User: The target is a SiaC family regulatory phosphoprotein domain-containing protein from unclassified Bacteroidota: MIDTLEIKRKEDTPYVFMDADEGFIKIKGKSFPSDITGFYTPILEWLERYKNEGEKELNVNFLLDYFNTASSKIFLDFFYKLEEIDQLGKKIIINWYYPEDDDEILDIGEEYEGLVDIEFRHIAYEQEL
The starting minibinder is: QEYSYEELVEEMELPNGILVEIYEDEDGILVLRFYDEDGNVITVYVPEEEQDEDIENIILLFQ

Predicted structure:
């Protein structure tokens, strides 16, 4: 049994919610942690548990307002782990959310899609006041 | 020639008080609008090949 992982949003780290029973992962907000490894290691360990014990199709949702270069490199490790899970027959779907007026976020998502053999869905959004 | 209009197909209120409206245009593109109590609006454009499960997933993202 894989316990749900929830990490509350902080100024420099996103909200994280990972639920194996629902097949749902949410990473939302901003990512520029001072301790990149300390923040993301528990998340990568959760994925290793899911690789061994997970059963459902897993929808992985990234809605990031901002992330630094260190975070972008860790996300690649995250995607490689997800690719391993997908190759074992546990279907992974990456939902990459991008501001409809921000080509940079979309371009980064497309770059990740080109590096791994996982289904990506690029989802446009806009925000108005 | 395409007509640029959307038709409201569903609406709901989330437990956190956010109002959700679901629209569909002529091309089959689903558009979700999330309204908070401060009047902010987030619009999400769902890819044409979506299923009900994808909409459920997007709504969960905003809960």
């Amino acid at each position: 049994m894989i316990d749900t992982l929830e990490i509350k949003r902080k100024e420099d780290t996103p909200y994280v919610f990972m639920d194996a029973d629902e097949g749902f992962i949410k990473i939302k907000g901003k990512s520029f942690p001072s301790d990149i490894t300390g923040f993301y290691t528990p998340i990568l360990e959760w994925l290793e548990r899911y690789k061994n014990e997970g059963e459902k199709e897993l929808n992985v949702n990234f809605l990031l307002d901002y992330f630094n270069t260190a975070s972008s490199k860790i996300f690649l490790d995250f995607f490689y782990k997800l690719e391993e899970i997908d190759q074992l027959g546990k279907k992974i779907i990456i939902n990459w959310y991008y501001p409809e007026d921000d080509d940079e976020i979309l371009d980064i998502g497309e770059e990740y899609e080109g590096l791994v053999d996982i289904e990506f869905r690029h989802i446009a959004y806009e925000q108005e006041l | 020639q395409e007509y640029s209009y959307e038709e409201l197909v569903e609406e709901m209120e989330l437990p956190n008080g956010i109002l959700v409206e679901i629209y569909e245009d002529e091309d089959g593109i689903l558009v979700l609008r999330f309204y908070d109590e401060d009047g902010n609006v987030i619009t999400v454009y769902v890819p044409e090949e979506e299923q009900d499960e994808d909409i459920e997933n997007i709504i969960l993202l905003f809960q």
Where do they meet?

Advisor: Binder V41, T43 and Y45 form backbone hydrogen bonds with target E128, E126 and A124, pairing two strands. A binder helix lies across target F24, K26, N61, L63, Y97 and R121. Every structure here, and every rise, fall or tie in binding, is computed rather than measured.

User: What do the binder mutations N57H and F62Y do?

Advisor: Predicted affinity is far lower. N57 hydrogen-bonds to target N61, and F62 touches target L63. The mutant has no reliable placement, so the cause is unclear.

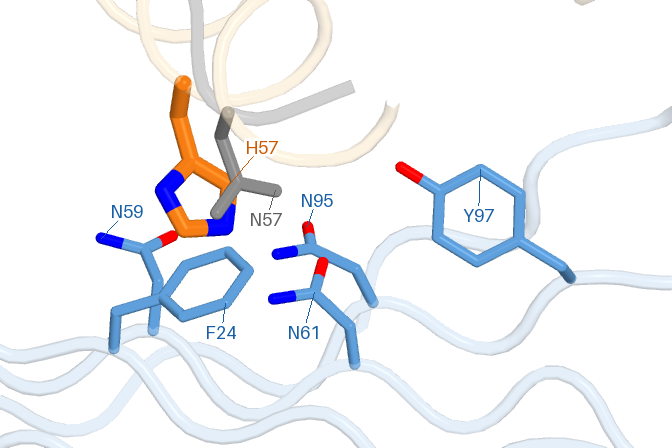
N57H near target F24, N59 and N61, with the old side chain gray, the new one orange and target residues blue. Only one of the repeated predictions is pictured each time, with dashes for its possible hydrogen bonds; only those that persist from model to model count as bonds in the text.

User: And D54T, in the helix?

Advisor: Computed binding goes up, making this the baseline. A salt bridge with target R121 becomes a hydrogen bond, and binder L61 gains contact with target N61. Position 54 apparently needs no charge.

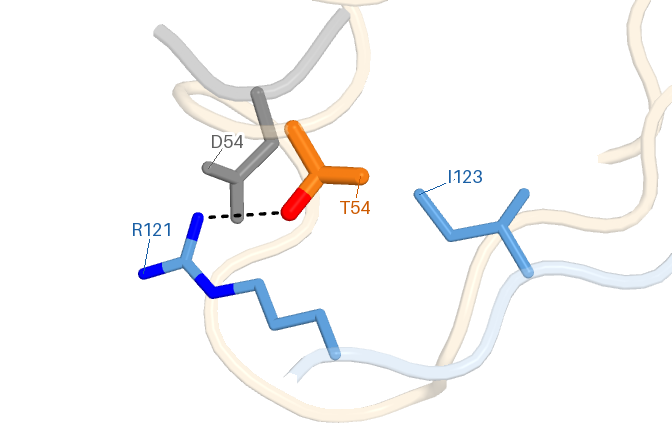
D54T beside target R121 and I123.

User: What about L60F with L61W?

Advisor: This design is a poorer predicted binder. F60 adds contact with target E22, and W61 with target K28 and L63. The larger rings touch more without helping, perhaps because they fit awkwardly.

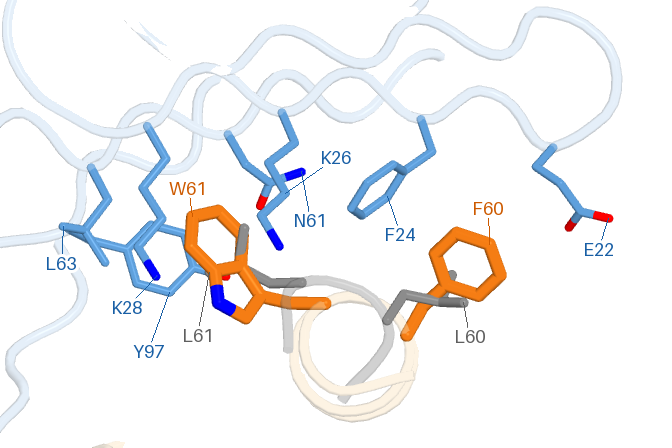
L60F and L61W among target E22, F24, K26, K28 and L63.

User: Y45K and E50D?

Advisor: Predicted affinity is about the same, so the baseline stays. K45 keeps the strand pairing and trades a hydrogen bond to target E126 for a salt bridge with target E100. In the loop, D50 pairs with target R121 but sits near the like-charged target E119. Gains and losses may cancel.

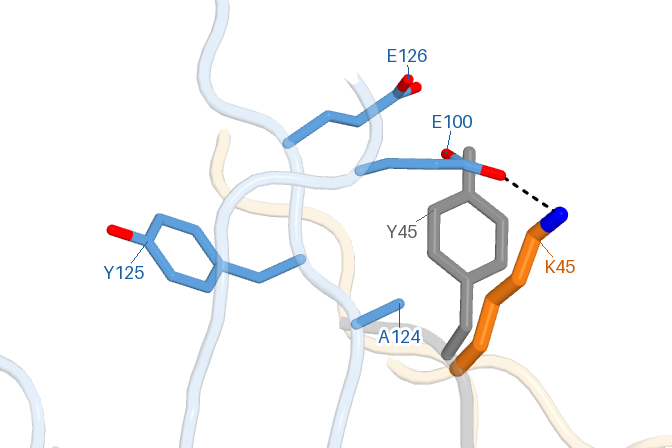
Y45K near target E100, A124 and E126.

User: Suppose E50D comes with L61R.

Advisor: Computed binding goes down sharply, with no dependable model of the complex. L61 normally rests against target K26, N61 and Y97. Since E50D is tolerated alongside Y45K, I suspect the arginine, which would bring positive charge near target K26.

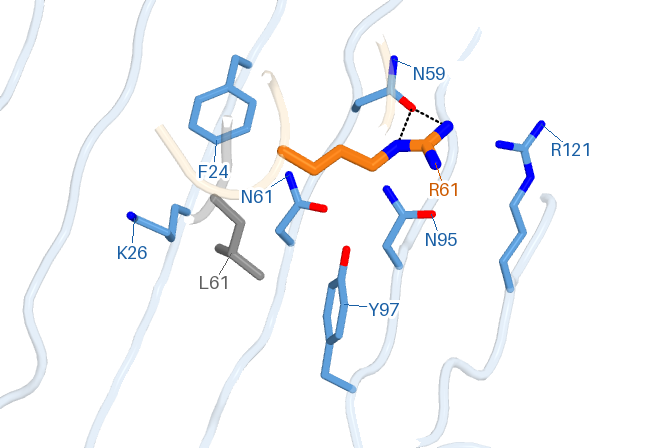
L61R with target F24, K26, N61 and Y97.

User: How does L61S fare?

Advisor: Predicted affinity barely moves. Serine keeps the backbone hydrogen bond to target K26 and adds hydrogen bonds to target N61 and Y97, which may compensate for leucine's lost bulk.

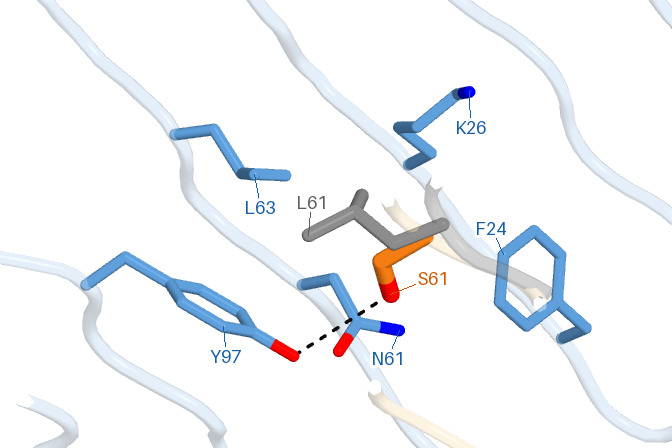
L61S beside target K26, N61 and Y97.

User: Y45H together with F62L?

Advisor: The pair gives a much poorer predicted binder. H45 keeps its hydrogen bonds but packs less against target E100 and E126. L62 loses phenylalanine's light contact with target K28 and L63, and binder I42 leaves target Q127. Thinner packing may be responsible, through either mutation.

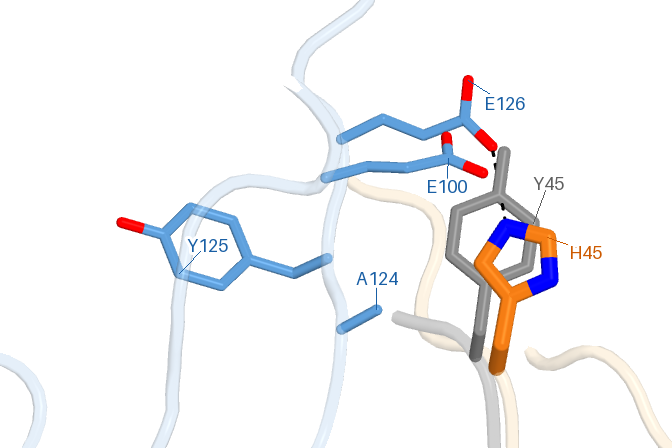
Y45H near target E100, A124 and E126.

User: What happens with E53A and L61Y?

Advisor: Predicted affinity is lower. A53 gives up a salt bridge with target R121, though it also removes a like charge near target E57. Y61 adds contact with target F24 and L63. The lost bridge or the bulky ring could be the cost.

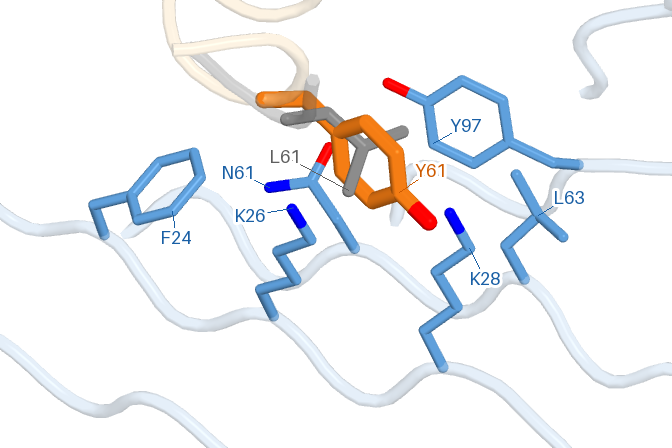
L61Y among target F24, K26, L63 and Y97.

User: V41A and Y45W, both in the strand?

Advisor: Computed binding holds steady. Both keep their backbone hydrogen bonds, which need no particular side chain. A41 loses packing on target E128, while W45 reaches target Y125 but drops the hydrogen bond to target E126.

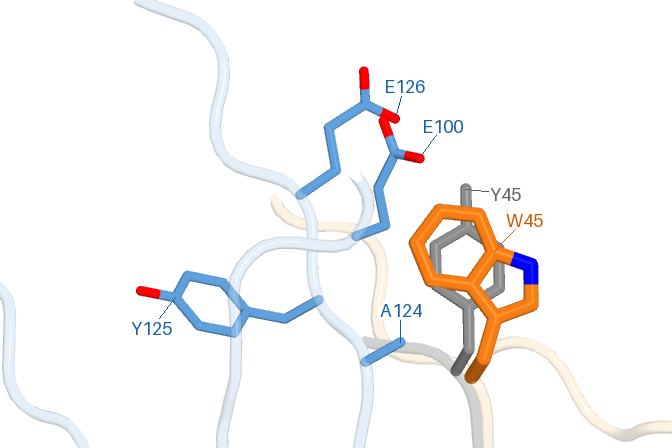
Y45W beside target E100, Y125 and E126.

User: And L60W with L61R?

Advisor: Predicted affinity is much lower. The leucines' contacts around target F24 and K26 give way to an uncertain placement. Arginine at 61 is again suspect, although tryptophan may contribute.

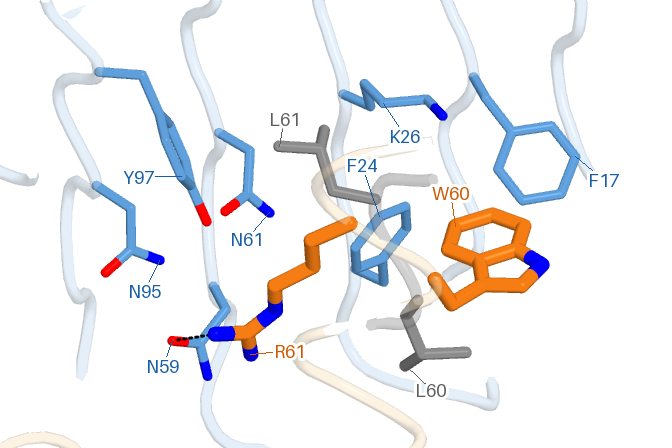
L60W and L61R with target F24, K26 and Y97.

User: T54V and L60K?

Advisor: This is a better predicted binder and becomes the baseline. V54 packs against target R121 in place of a hydrogen bond. K60 retains contact with target F24 and adds a salt bridge to target E22. Lysine's hydrocarbon stem and charged tip suit those neighbors, though the gain belongs to the pair.

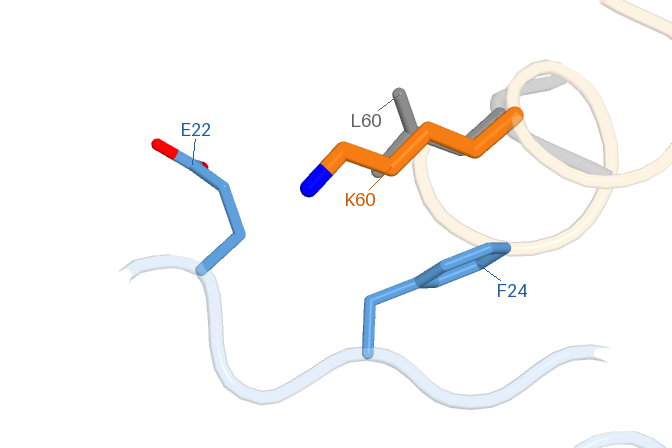
L60K beside target E22 and F24.

User: What about Y45F and I58V?

Advisor: Predicted affinity is essentially unchanged. Without the hydroxyl, F45 loses the hydrogen bond to target E126 but adds contact with target E100 and Y125. V58 still touches target Y97. The hydroxyl appears dispensable.

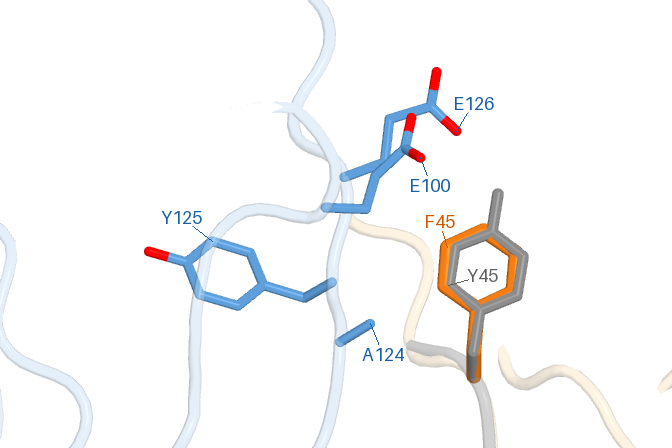
Y45F near target E100, Y125 and E126.

User: I42V alone?

Advisor: Computed binding stays level. Isoleucine packs against target Q127, whereas valine only grazes it, suggesting that this contact contributes little.

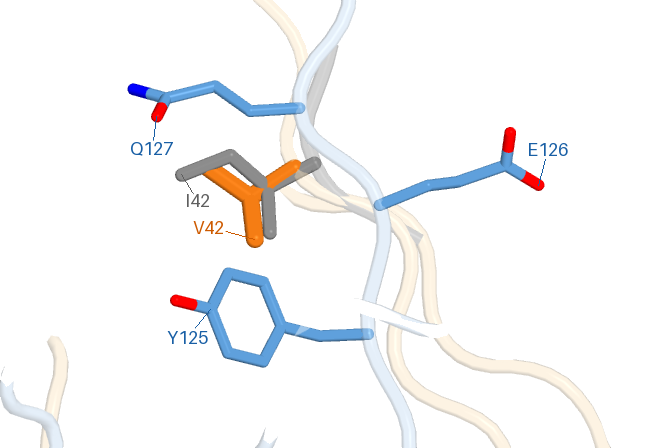
I42V beside target Y125, E126 and Q127.

User: How about E50D with I58T?

Advisor: Computed binding goes up, and both mutations enter the baseline. D50, like glutamate, bridges to target R121 near target E119. T58 replaces packing on target Y97 with a hydrogen bond, while binder V54 gains target I123 and binder L61 gains target F24 and N61. The helix may sit better, but neither mutation is isolated.

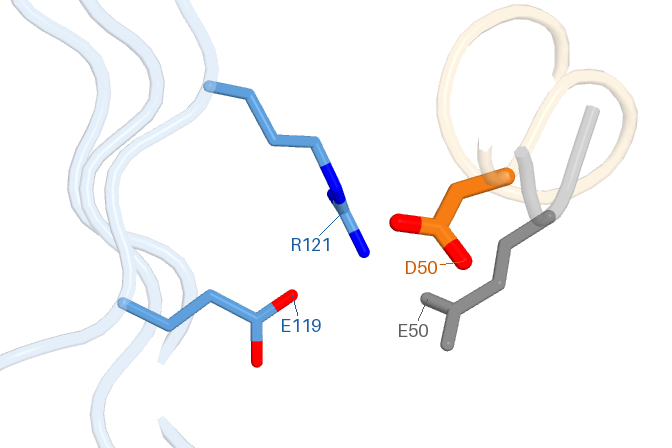
E50D near target E119 and R121.

User: V41T and E48P?

Advisor: The design is an equally good predicted binder, more or less. T41 keeps the backbone bond to target E128, and loop position 48 has no lasting target contact either way.

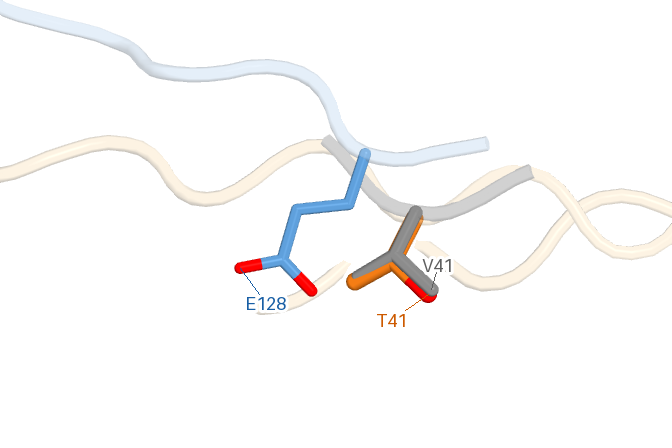
V41T beside target E128.

User: What do Y45I and V54T do?

Advisor: Predicted affinity is lower. I45 keeps the strand pairing but loses the hydrogen bond to target E126, and T54 touches target I123 but no longer target R121. Other residues at 45 manage without that bond, so isoleucine's shape or the lost packing at 54 may matter more.

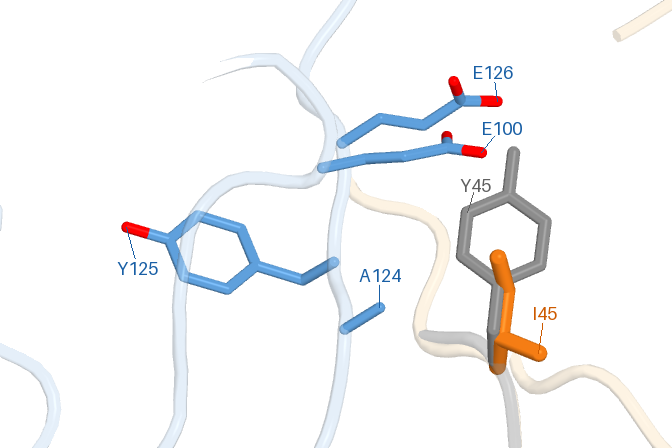
Y45I near target A124 and E126.

User: K60Y with F62Y?

Advisor: Computed binding goes down. Y60 still touches target F24 but forfeits the salt bridge to target E22, and Y62 only brushes target L63. Either loss could explain the drop.

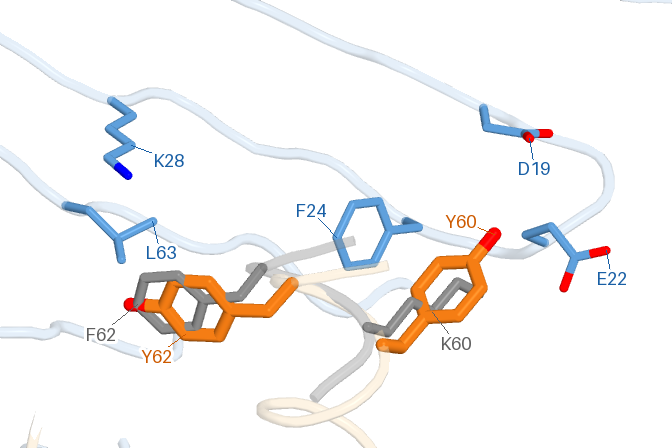
K60Y and F62Y near target E22, F24, K28 and L63.

User: And Y45I with D50T?

Advisor: This is a far poorer predicted binder. I45 again lacks the bond to target E126. T50 touches target R121 without a salt bridge, and binder V54 loses contact with that arginine. The steeper drop than with Y45I and V54T hints that the acid at 50 matters.

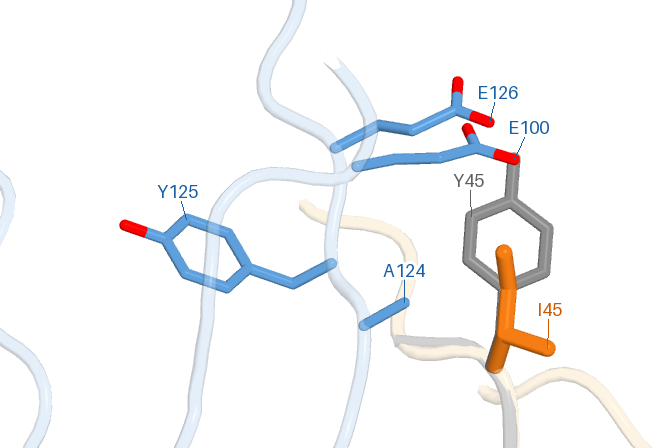
Y45I with target E100, A124 and E126.

User: Which design is best overall?

Advisor: The baseline carrying E50D, D54V, I58T and L60K. Its predicted affinity is far higher than the start's, and its interface is modelled with confidence.

Its sequence is: QEYSYEELVEEMELPNGILVEIYEDEDGILVLRFYDEDGNVITVYVPEEDQDEVIENTIKLFQ

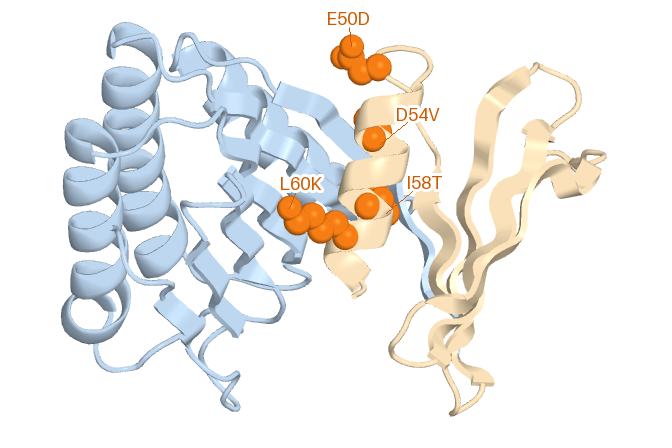
The final complex, target pale blue and binder pale orange, with side chains changed from the start as orange spheres.

User: What does this target want from a binder?

Advisor: The predictions favor backbone pairing from binder 41, 43 and 45 to target E128, E126 and A124. Position 41 tolerates several small side chains, and 45 accepts tyrosine, phenylalanine, tryptophan or lysine.

Around target R121, they favor acids at binder 50 and 53 and a nonpolar valine at 54. Along the helix, the preferred set is N57 and T58 hydrogen-bonding to target Y97, K60 spanning target E22 and F24, leucine or serine at 61 by target K26, and F62 against target L63.

They argue against arginine at 61, aromatic rings at 60 or 61, histidine or isoleucine at 45, removing the acids at 50 or 53, and replacing N57 or F62. Each of those warnings comes from paired mutations, so the individual blame remains uncertain.